A tryptophan on a helix of the target is the landmark of this site, which continues into loops bearing a second tryptophan, several leucines and a pair of aspartates. The target is a pentapeptide repeat-containing protein from a Euryarchaeota archaeon, possibly just one domain of it, and the binder is a 63-residue, two-helix minibinder. All structures and outcomes here are model predictions, and none comes from an experiment.

Target sequence: MNETVAGLYIMLGENATLVQQLQSELVIQENLAIHWRDAAENNSANGWSNYLAGTDLSGADLTGALLVGASLYGTVLTHAYLGGVNLSDTDMRYADLRDAYLGYADLTGADTYQIRLDRVTWDNTICPDGTNSNDNGNTCVNNL

Starting binder: SLSESEKELIALRKRFAEVFDELEEEEDSGEPDEERIKELKAELKKLIVRILKVQAIVYEENQ

Predicted structure:
Amino acid sequence: MNETVAGLYIMLGENATLVQQLQSELVIQENLAIHWRDAAENNSANGWSNYLAGTDLSGADLTGALLVGASLYGTVLTHAYLGGVNLSDTDMRYADLRDAYLGYADLTGADTYQIRLDRVTWDNTICPDGTNSNDNGNTCVNNL
Amino acid sequence: SLSESEKELIALRKRFAEVFDELEEEEDSGEPDEERIKELKAELKKLIVRILKVQAIVYEENQ
């Protein structure tokens, strides 16, 4: 369930993406600056985690990042370090995590339609179905 | 009355808006500087990462 995300969304006002490479209507980029100003003025529900769709976070070290319930729709996370990160209830449809590190990450309830997971490092990862990758042959690919 | 992490978050969001506006201006120019665009995109990535980490700290402080 995405109650934490809904709370974050309320704080952000409009849930517009900062950088969305998969959105078909990129012509409205000017309104993103207005949305950012609204996000800066709202409460904890306005975490920027709802603005990550389509962004290029390749190679990023996201240790300690607040990502529960985030929209990572189409986000590029190739080679990213997500060790120990709580990714529960995230929207990860079309996200690209090839070569990412997901040891000890929590993917419970993540939406993984068309996710790319080639060469992901799994280690005690909680899979979207709530099982542990180590009990699934050291992977989550059959437990999405 | 604002914590140090809340002050940092405000400053980071302001810096992000400044860099985002600069990137948009460069991309819309008649002769975009490709190297500058790469620099601005790299800076935005760093800011997004830092914002997400500082937001986690602020969230924990207010629990």
């Amino acid at each position: 369930m995405n109650e934490t995300v809904a709370g974050l969304y309320i704080m952000l006002g409009e849930n517009a993406t900062l950088v969305q490479q998969l959105q078909s209507e990129l012509v409205i980029q000017e309104n993103l600056a207005i949305h950012w100003r609204d996000a800066a003025e709202n409460n904890s529900a306005n975490g920027w985690s709802n603005y990550l769709a389509g962004t290029d976070l390749s190679g990023a070290d996201l240790t300690g990042a607040l990502l529960v319930g985030a929209s990572l729709y189409g986000t590029v996370l190739t080679h990213a370090y997500l060790g120990g990160v709580n990714l529960s209830d995230t929207d990860m449809r079309y996200a690209d995590l090839r070569d990412a590190y997901l040891g000890y990450a929590d993917l419970t309830g993540a939406d993984t339609y068309q996710i790319r997971l080639d060469r992901v490092t799994w280690d005690n990862t909680i899979c979207p179905d709530g099982t542990n990758s180590n009990d699934n042959g050291n992977t989550c690919v059959n437990n999405l | 009355s604002l914590s140090e992490s809340e002050k940092e978050l405000i400053a980071l969001r302001k810096r992000f808006a400044e860099v985002f506006d600069e990137l948009e201006e460069e991309e819309d120019s008649g002769e975009p500087d490709e190297e500058r665009i790469k620099e601005l995109k790299a800076e935005l990535k760093k800011l997004i990462v830092r914002i997400l980490k500082v937001q986690a700290i602020v969230y924990e402080e207010n629990q």

The binder's first helix lays R13 against target A40 and W48, and F16 against target W36 and W48, while D21 forms a salt bridge with target R37. Its second helix supplies a greasy stripe: I48, V49, I51, L52, A56 and Y59 cover the target's W48 and loop leucines, and Q55 hydrogen-bonds to the backbone of that tryptophan. Binder K45 and K53 pair with target D56 and D61, respectively. Each mutant carries substitutions in the binder and is compared with the baseline, the best design so far.

E6Q is expected to leave binding about the same. Neither the glutamate nor the neutral amide makes steady contact from this spot early in the first helix, so the starting design remains the baseline.

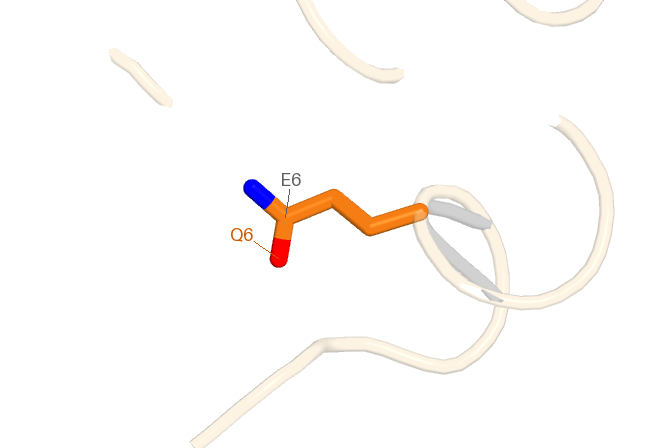
E6Q, with the old side chain in gray and the new one in orange; target residues, blue in these close-ups, are too distant to appear here. Each close-up shows one of several predicted models, with close polar atoms joined by dashes; only those that persist from model to model count as bonds in the text.

With E24I, predicted binding is again essentially unchanged. Position 24, further along the same helix, has no lasting contact as either an acid or a branched hydrocarbon, and the substitution is not kept.

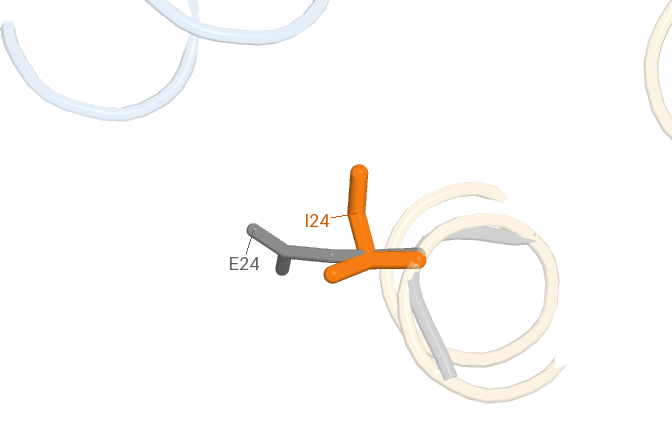
E24I, with no target residue near enough to draw.

K53L is expected to be a weaker binder. In the second helix, the lysine lays its aliphatic stem on target L62 and engages D61 through both a salt bridge and a backbone hydrogen bond. Leucine offers grease but no charged tip, and the mutant cannot be placed on the target with confidence. That suggests the polar contacts help fix the binder's position.

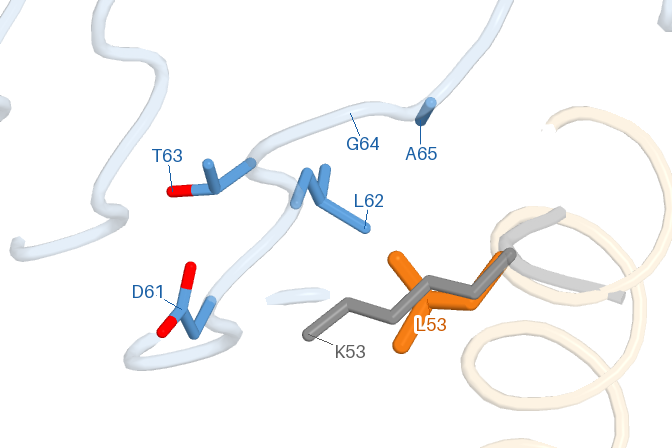
K53L beside target D61, L62, T63, G64 and A65.

E24K gives what is expected to be a stronger binder, and it becomes the baseline. The lysine makes no steady contact either, so direct interactions do not explain the gain. Target E30 is nearby, and a longer-range attraction is plausible. Since isoleucine changed little, adding a positive charge may matter more than removing the negative one.

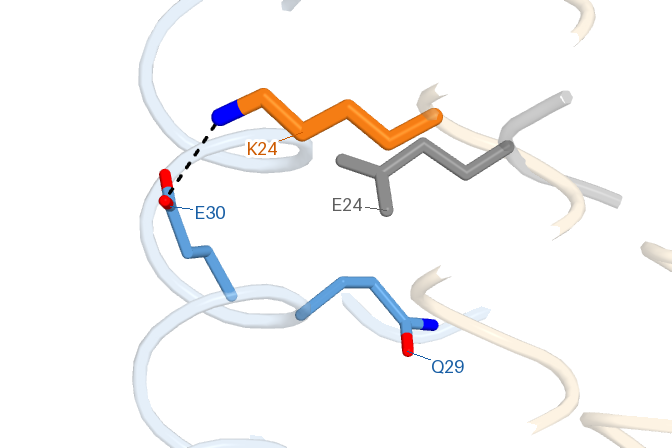
E24K near target Q29 and E30.

D21N+I48M+K53F+Q55N is expected to be a far weaker binder. It disturbs the D21 salt bridge to target R37, the packing of I48 on target W36 and L57, and the grip of K53 on target D61. It also shortens Q55, which in this baseline rests on target W48 and hydrogen-bonds to N50. No reliable binding mode emerges. The loss of K53 is a suspect, given K53L, but the blame cannot be divided among the substitutions.

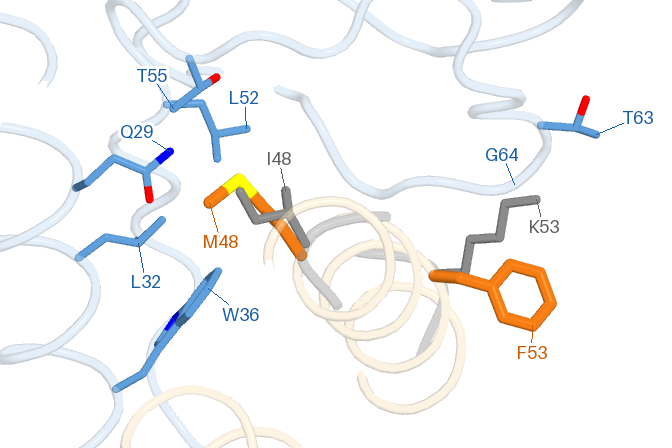
I48M and K53F overlaid on the earlier pose, with target residues including L32, W36, L52 and T63.

For Q55W, too, the expectation is a much weaker binder. The indole touches target S44, A45, W48 and L66, but the hydrogen bond to N50 goes and the binder shifts. Although binder K53 picks up the backbone of target T63, I48 leaves target L57, and binder L52 loses its backbone hydrogen bond with target L66. The large ring seems to make room for itself at the expense of the rest of the second helix.

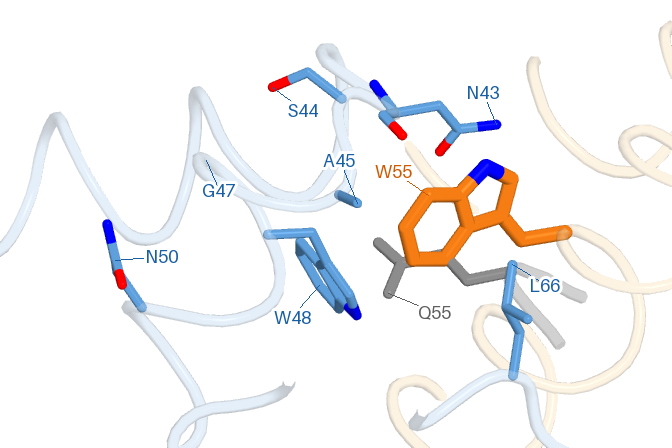
Q55W among target residues including S44, A45, W48, N50 and L66.

K14E+F16Y+A17F+I51A is expected to bind about as well as the baseline, which stays in place. Position 16 trades target W36 for W48, while the new F17 takes up W36. A51 touches target W48 where isoleucine had no steady contact, and position 14 stays clear of the target. Binder L52 adds packing on target W48 and S49, and Q55 bonds to the W48 backbone. The contacts around the tryptophans are reshuffled for no net predicted gain.

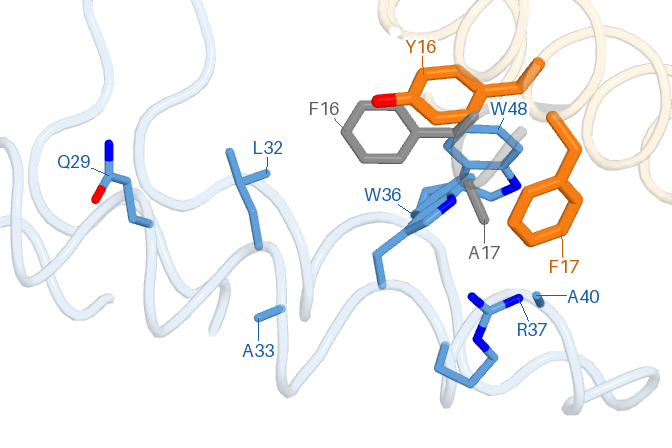
F16Y and A17F with target residues including A33, W36, R37 and W48.

On its own, K14E is expected to be a weaker binder, which suggests that its companions in the previous mutant offset a cost. Neither residue at this first-helix position holds on to the target. Binder L52 and Q55 again gain their contacts with target W48, so those additions are no guarantee of improvement. The charge reversal may be unwelcome near an acid-rich target, but the contacts give no answer.

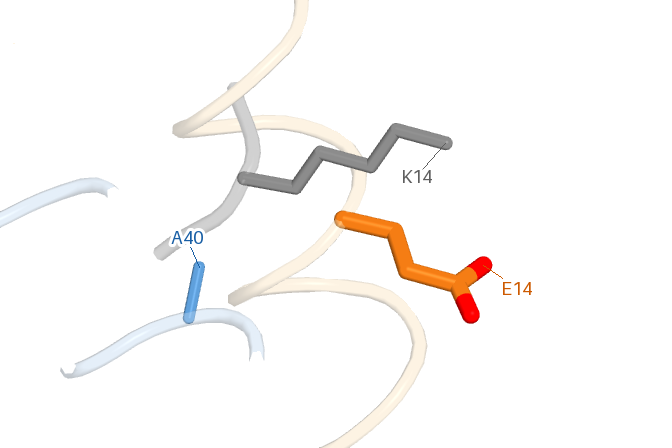
K14E near target A40.

A weaker binder is also expected from F20Q. The phenylalanine packs from the first helix onto target A33, whose small side chain lets a flat ring come close to the target's helix. Glutamine keeps no steady contact and the binder moves, as if it had lost a hydrophobic support.

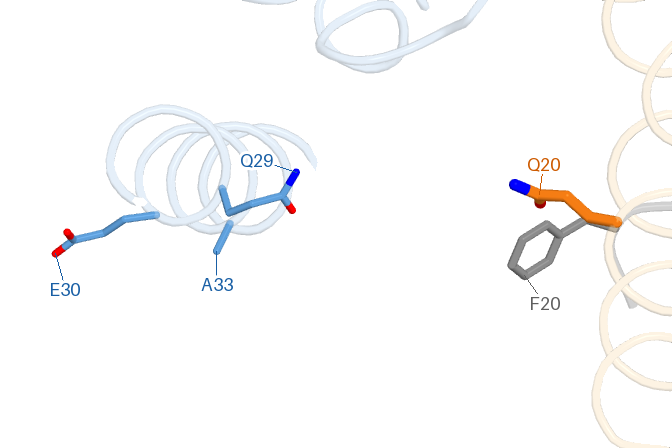
F20Q facing target Q29, E30 and A33.

K14A comes out weaker than the baseline in predicted binding. Alanine, like lysine, has no lasting partner on the target. Since both alanine and glutamate fare worse here, the lysine itself appears useful, perhaps through its charge or by stabilizing the binder's own helix.

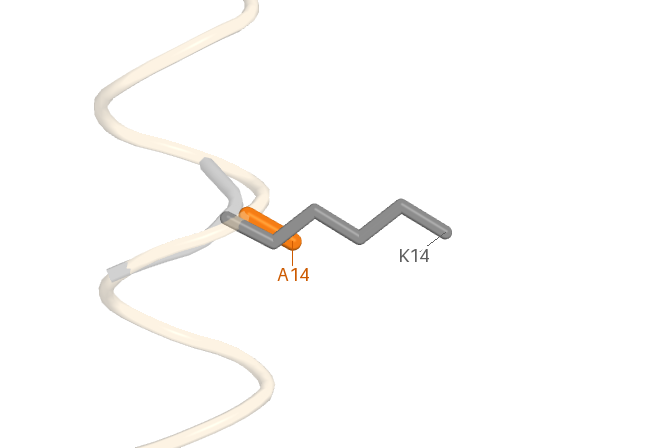
K14A, with no target residue within drawing range.

Q55A is expected to make a weaker binder. The methyl group touches target A45 and L66, and binder L52 adds target A65, but the packing on target W48 and the hydrogen bond to N50 disappear. With both a small and a bulky replacement falling short, glutamine's intermediate reach and polar end look well suited to this loop.

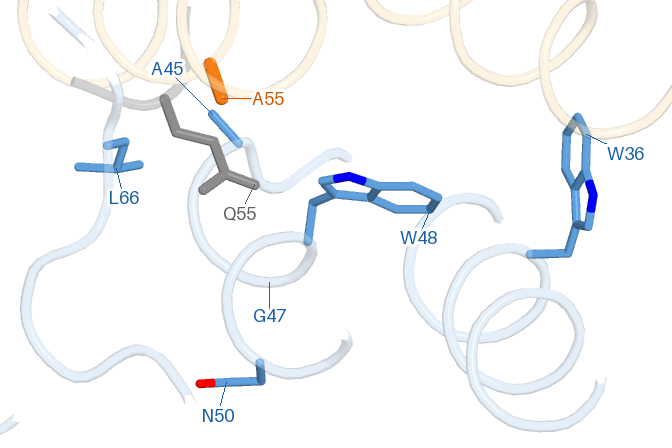
Q55A with target residues including A45, W48, N50 and L66.

With F20V, the expectation is a weaker binder. Valine is hydrophobic, yet it fails to keep the contact with target A33. The binder shifts, and its Y59, far away on the second helix, comes off target L66. Taken with F20Q, this implies that position 20 needs the size or shape of the ring as well as its greasiness.

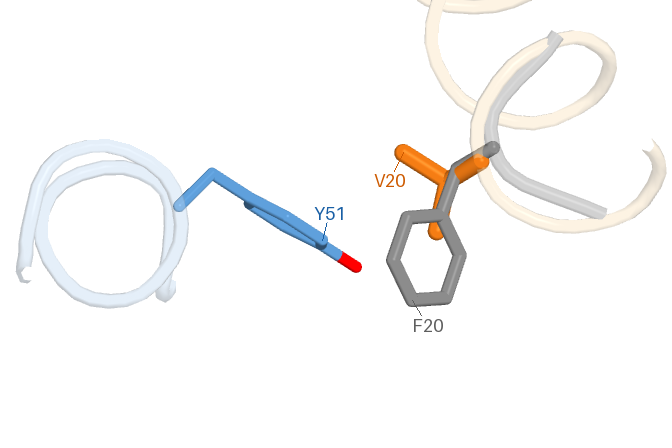
F20V, with the old binder overlaid on the new pose and target Y51 drawn.

I10E is expected to be a weaker binder as well. From the first helix, the isoleucine only grazes target N43, and glutamate has no steady contact at all. Even so, the binder repositions and its L52 loses target L67. A nonpolar residue at this edge may do more for the seating than its light contact suggests.

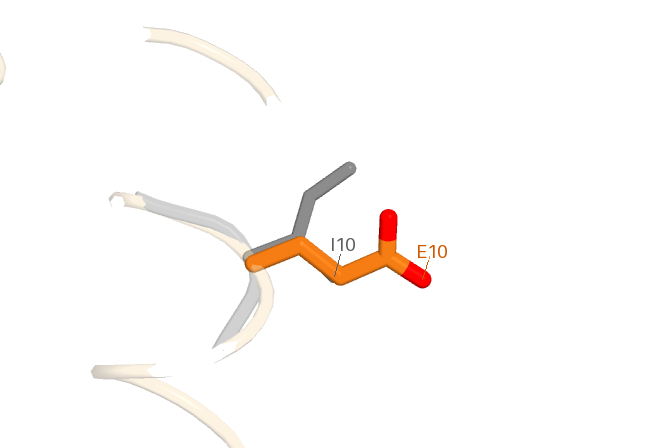
I10E, with no target residue close enough to show.

Predicted binding is weaker for A17E. Neither alanine nor glutamate has a stable target contact in the middle of the first helix, so the contacts leave this loss unexplained. Size alone is a doubtful cause, since phenylalanine was accommodated here, albeit alongside other substitutions.

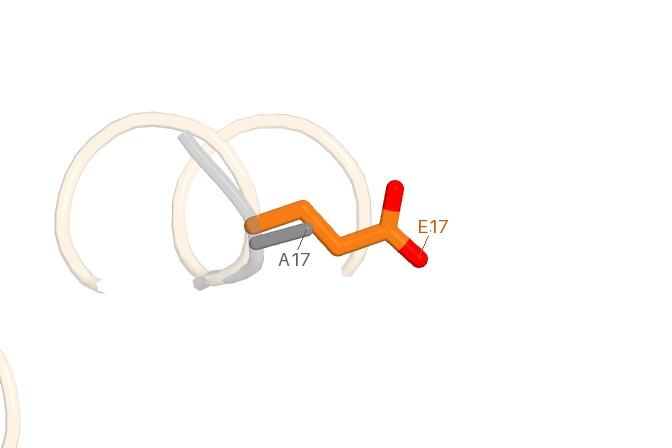
A17E, shown without target residues because none is near enough.

A17P is likewise expected to be a weaker binder. Proline makes no steady contact, and the binder sits differently on the target. Lacking a backbone NH, proline tends to kink a helix, and here it may distort the stretch that presents binder F16, F20 and D21.

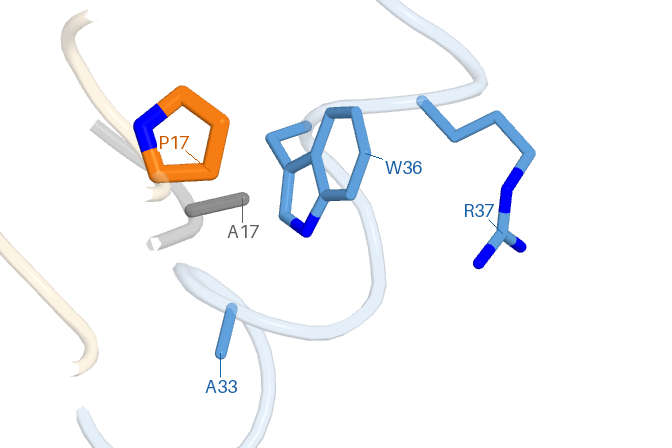
A17P opposite target A33, W36 and R37.

E6D+R13K+K53A+V58K is expected to be a far weaker binder. D6 now touches target A45, K13 packs on target W36 where arginine only brushed A39 and the S44 to N46 stretch, and K58 swaps valine's faint touch on target A45 for a hydrogen bond to N46. However, A53 gives up target D61 and L62, while binder V49 and A56 lose target L62 and L66. No single substitution is isolated, but once again a mutant without K53 fares badly.

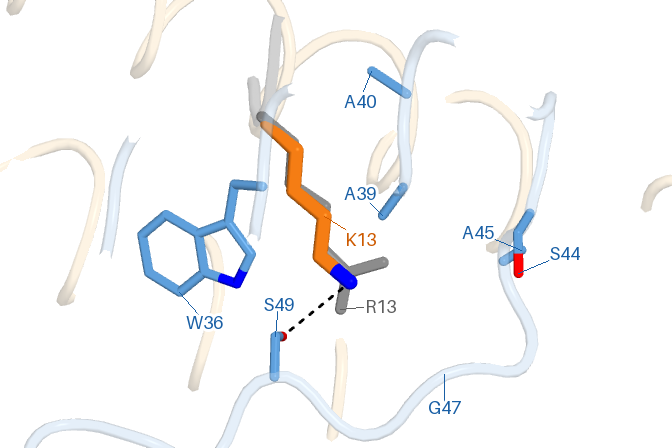
R13K with target residues including W36, A39, A40, S44 and A45.

E6Q, now on the E24K background, is expected to be a stronger binder and becomes the baseline. This time the glutamine packs on target A45, whereas the glutamate has no steady contact. A neutral amide may settle against that methyl group more easily than a charged carboxylate. The same substitution made no real difference in the starting design, so its value seems to depend on context.

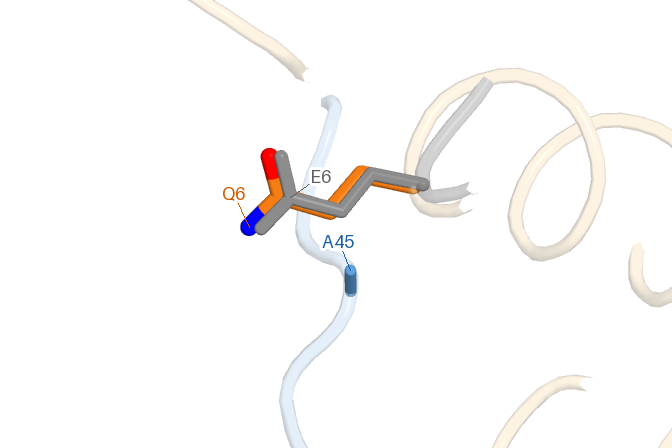
E6Q next to target A45.

From R13K+F16Y+E27K+Y59E a stronger binder is expected, and it takes over as the baseline. In the E6Q+E24K design, R13 packs on target W36 and hydrogen-bonds to the backbone of N46 and G47; lysine keeps only the packing. Y16 covers target L32, A33 and W36 just as phenylalanine did. Where E27 had no partner, K27 bonds to the backbone of target S24 and lies on L26, which binder L23 now also reaches.

On the second helix, E59 gives up the tyrosine's packing on target W48 and only skims L66. Binder Q55 loses its hydrogen bond to target N50, while K53 gains target A65. The added grip around target L26 is an attractive explanation, but the gain belongs to the whole set.

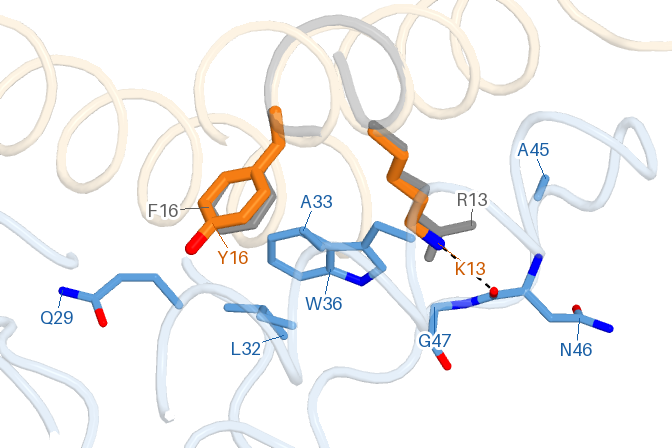
R13K and F16Y with target residues including L32, A33, W36, N46 and G47.

The best design overall is therefore E6Q+R13K+F16Y+E24K+E27K+Y59E. It is expected to be a far stronger binder than the start, and its interface is predicted with confidence.

Final binder: SLSESQKELIALKKRYAEVFDELKEEKDSGEPDEERIKELKAELKKLIVRILKVQAIVEEENQ

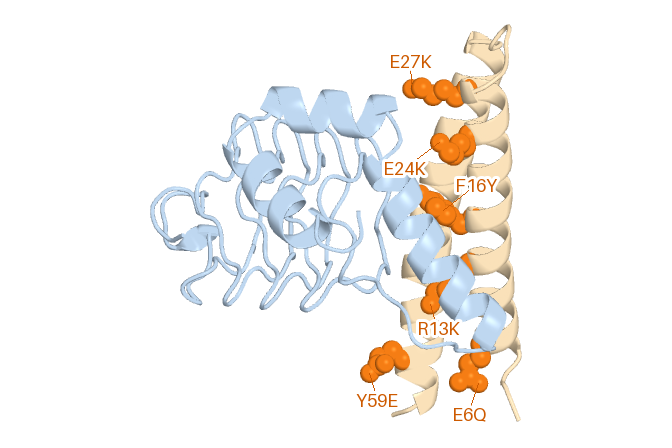
The final complex, with the target in pale blue, the binder in pale orange and the side chains that differ from the start as orange spheres.

The predictions favor a binder that surrounds target W36 and covers the loop leucines. In the final model, binder K13, Y16, I48 and I51 meet that tryptophan, while I48, V49, L52 and A56 provide a nonpolar surface for target L57, L62, L66 and L67. Binder L52 also bonds backbone to backbone with target L66. Along the first helix, the preferred residues are phenylalanine at 20, over target A33, isoleucine at 10, alanine at 17 and glutamine at 6, against target A45.

Around this core, the predictions favor lysine at 53, which ends up bonded to the backbone of target D61 and packed on L62 and A65, and glutamine at 55. Lysines at 14 and 24 help without steady contact. The salt bridges from binder D21 to target R37 and from K45 to target D56 persist, and K27 extends the interface to target L26, though none of these was tested alone. The changes to avoid, on these predictions, are replacing K53 or K14, shrinking F20, putting tryptophan or alanine at 55, introducing glutamate at 10 or 17, and interrupting the first helix with proline.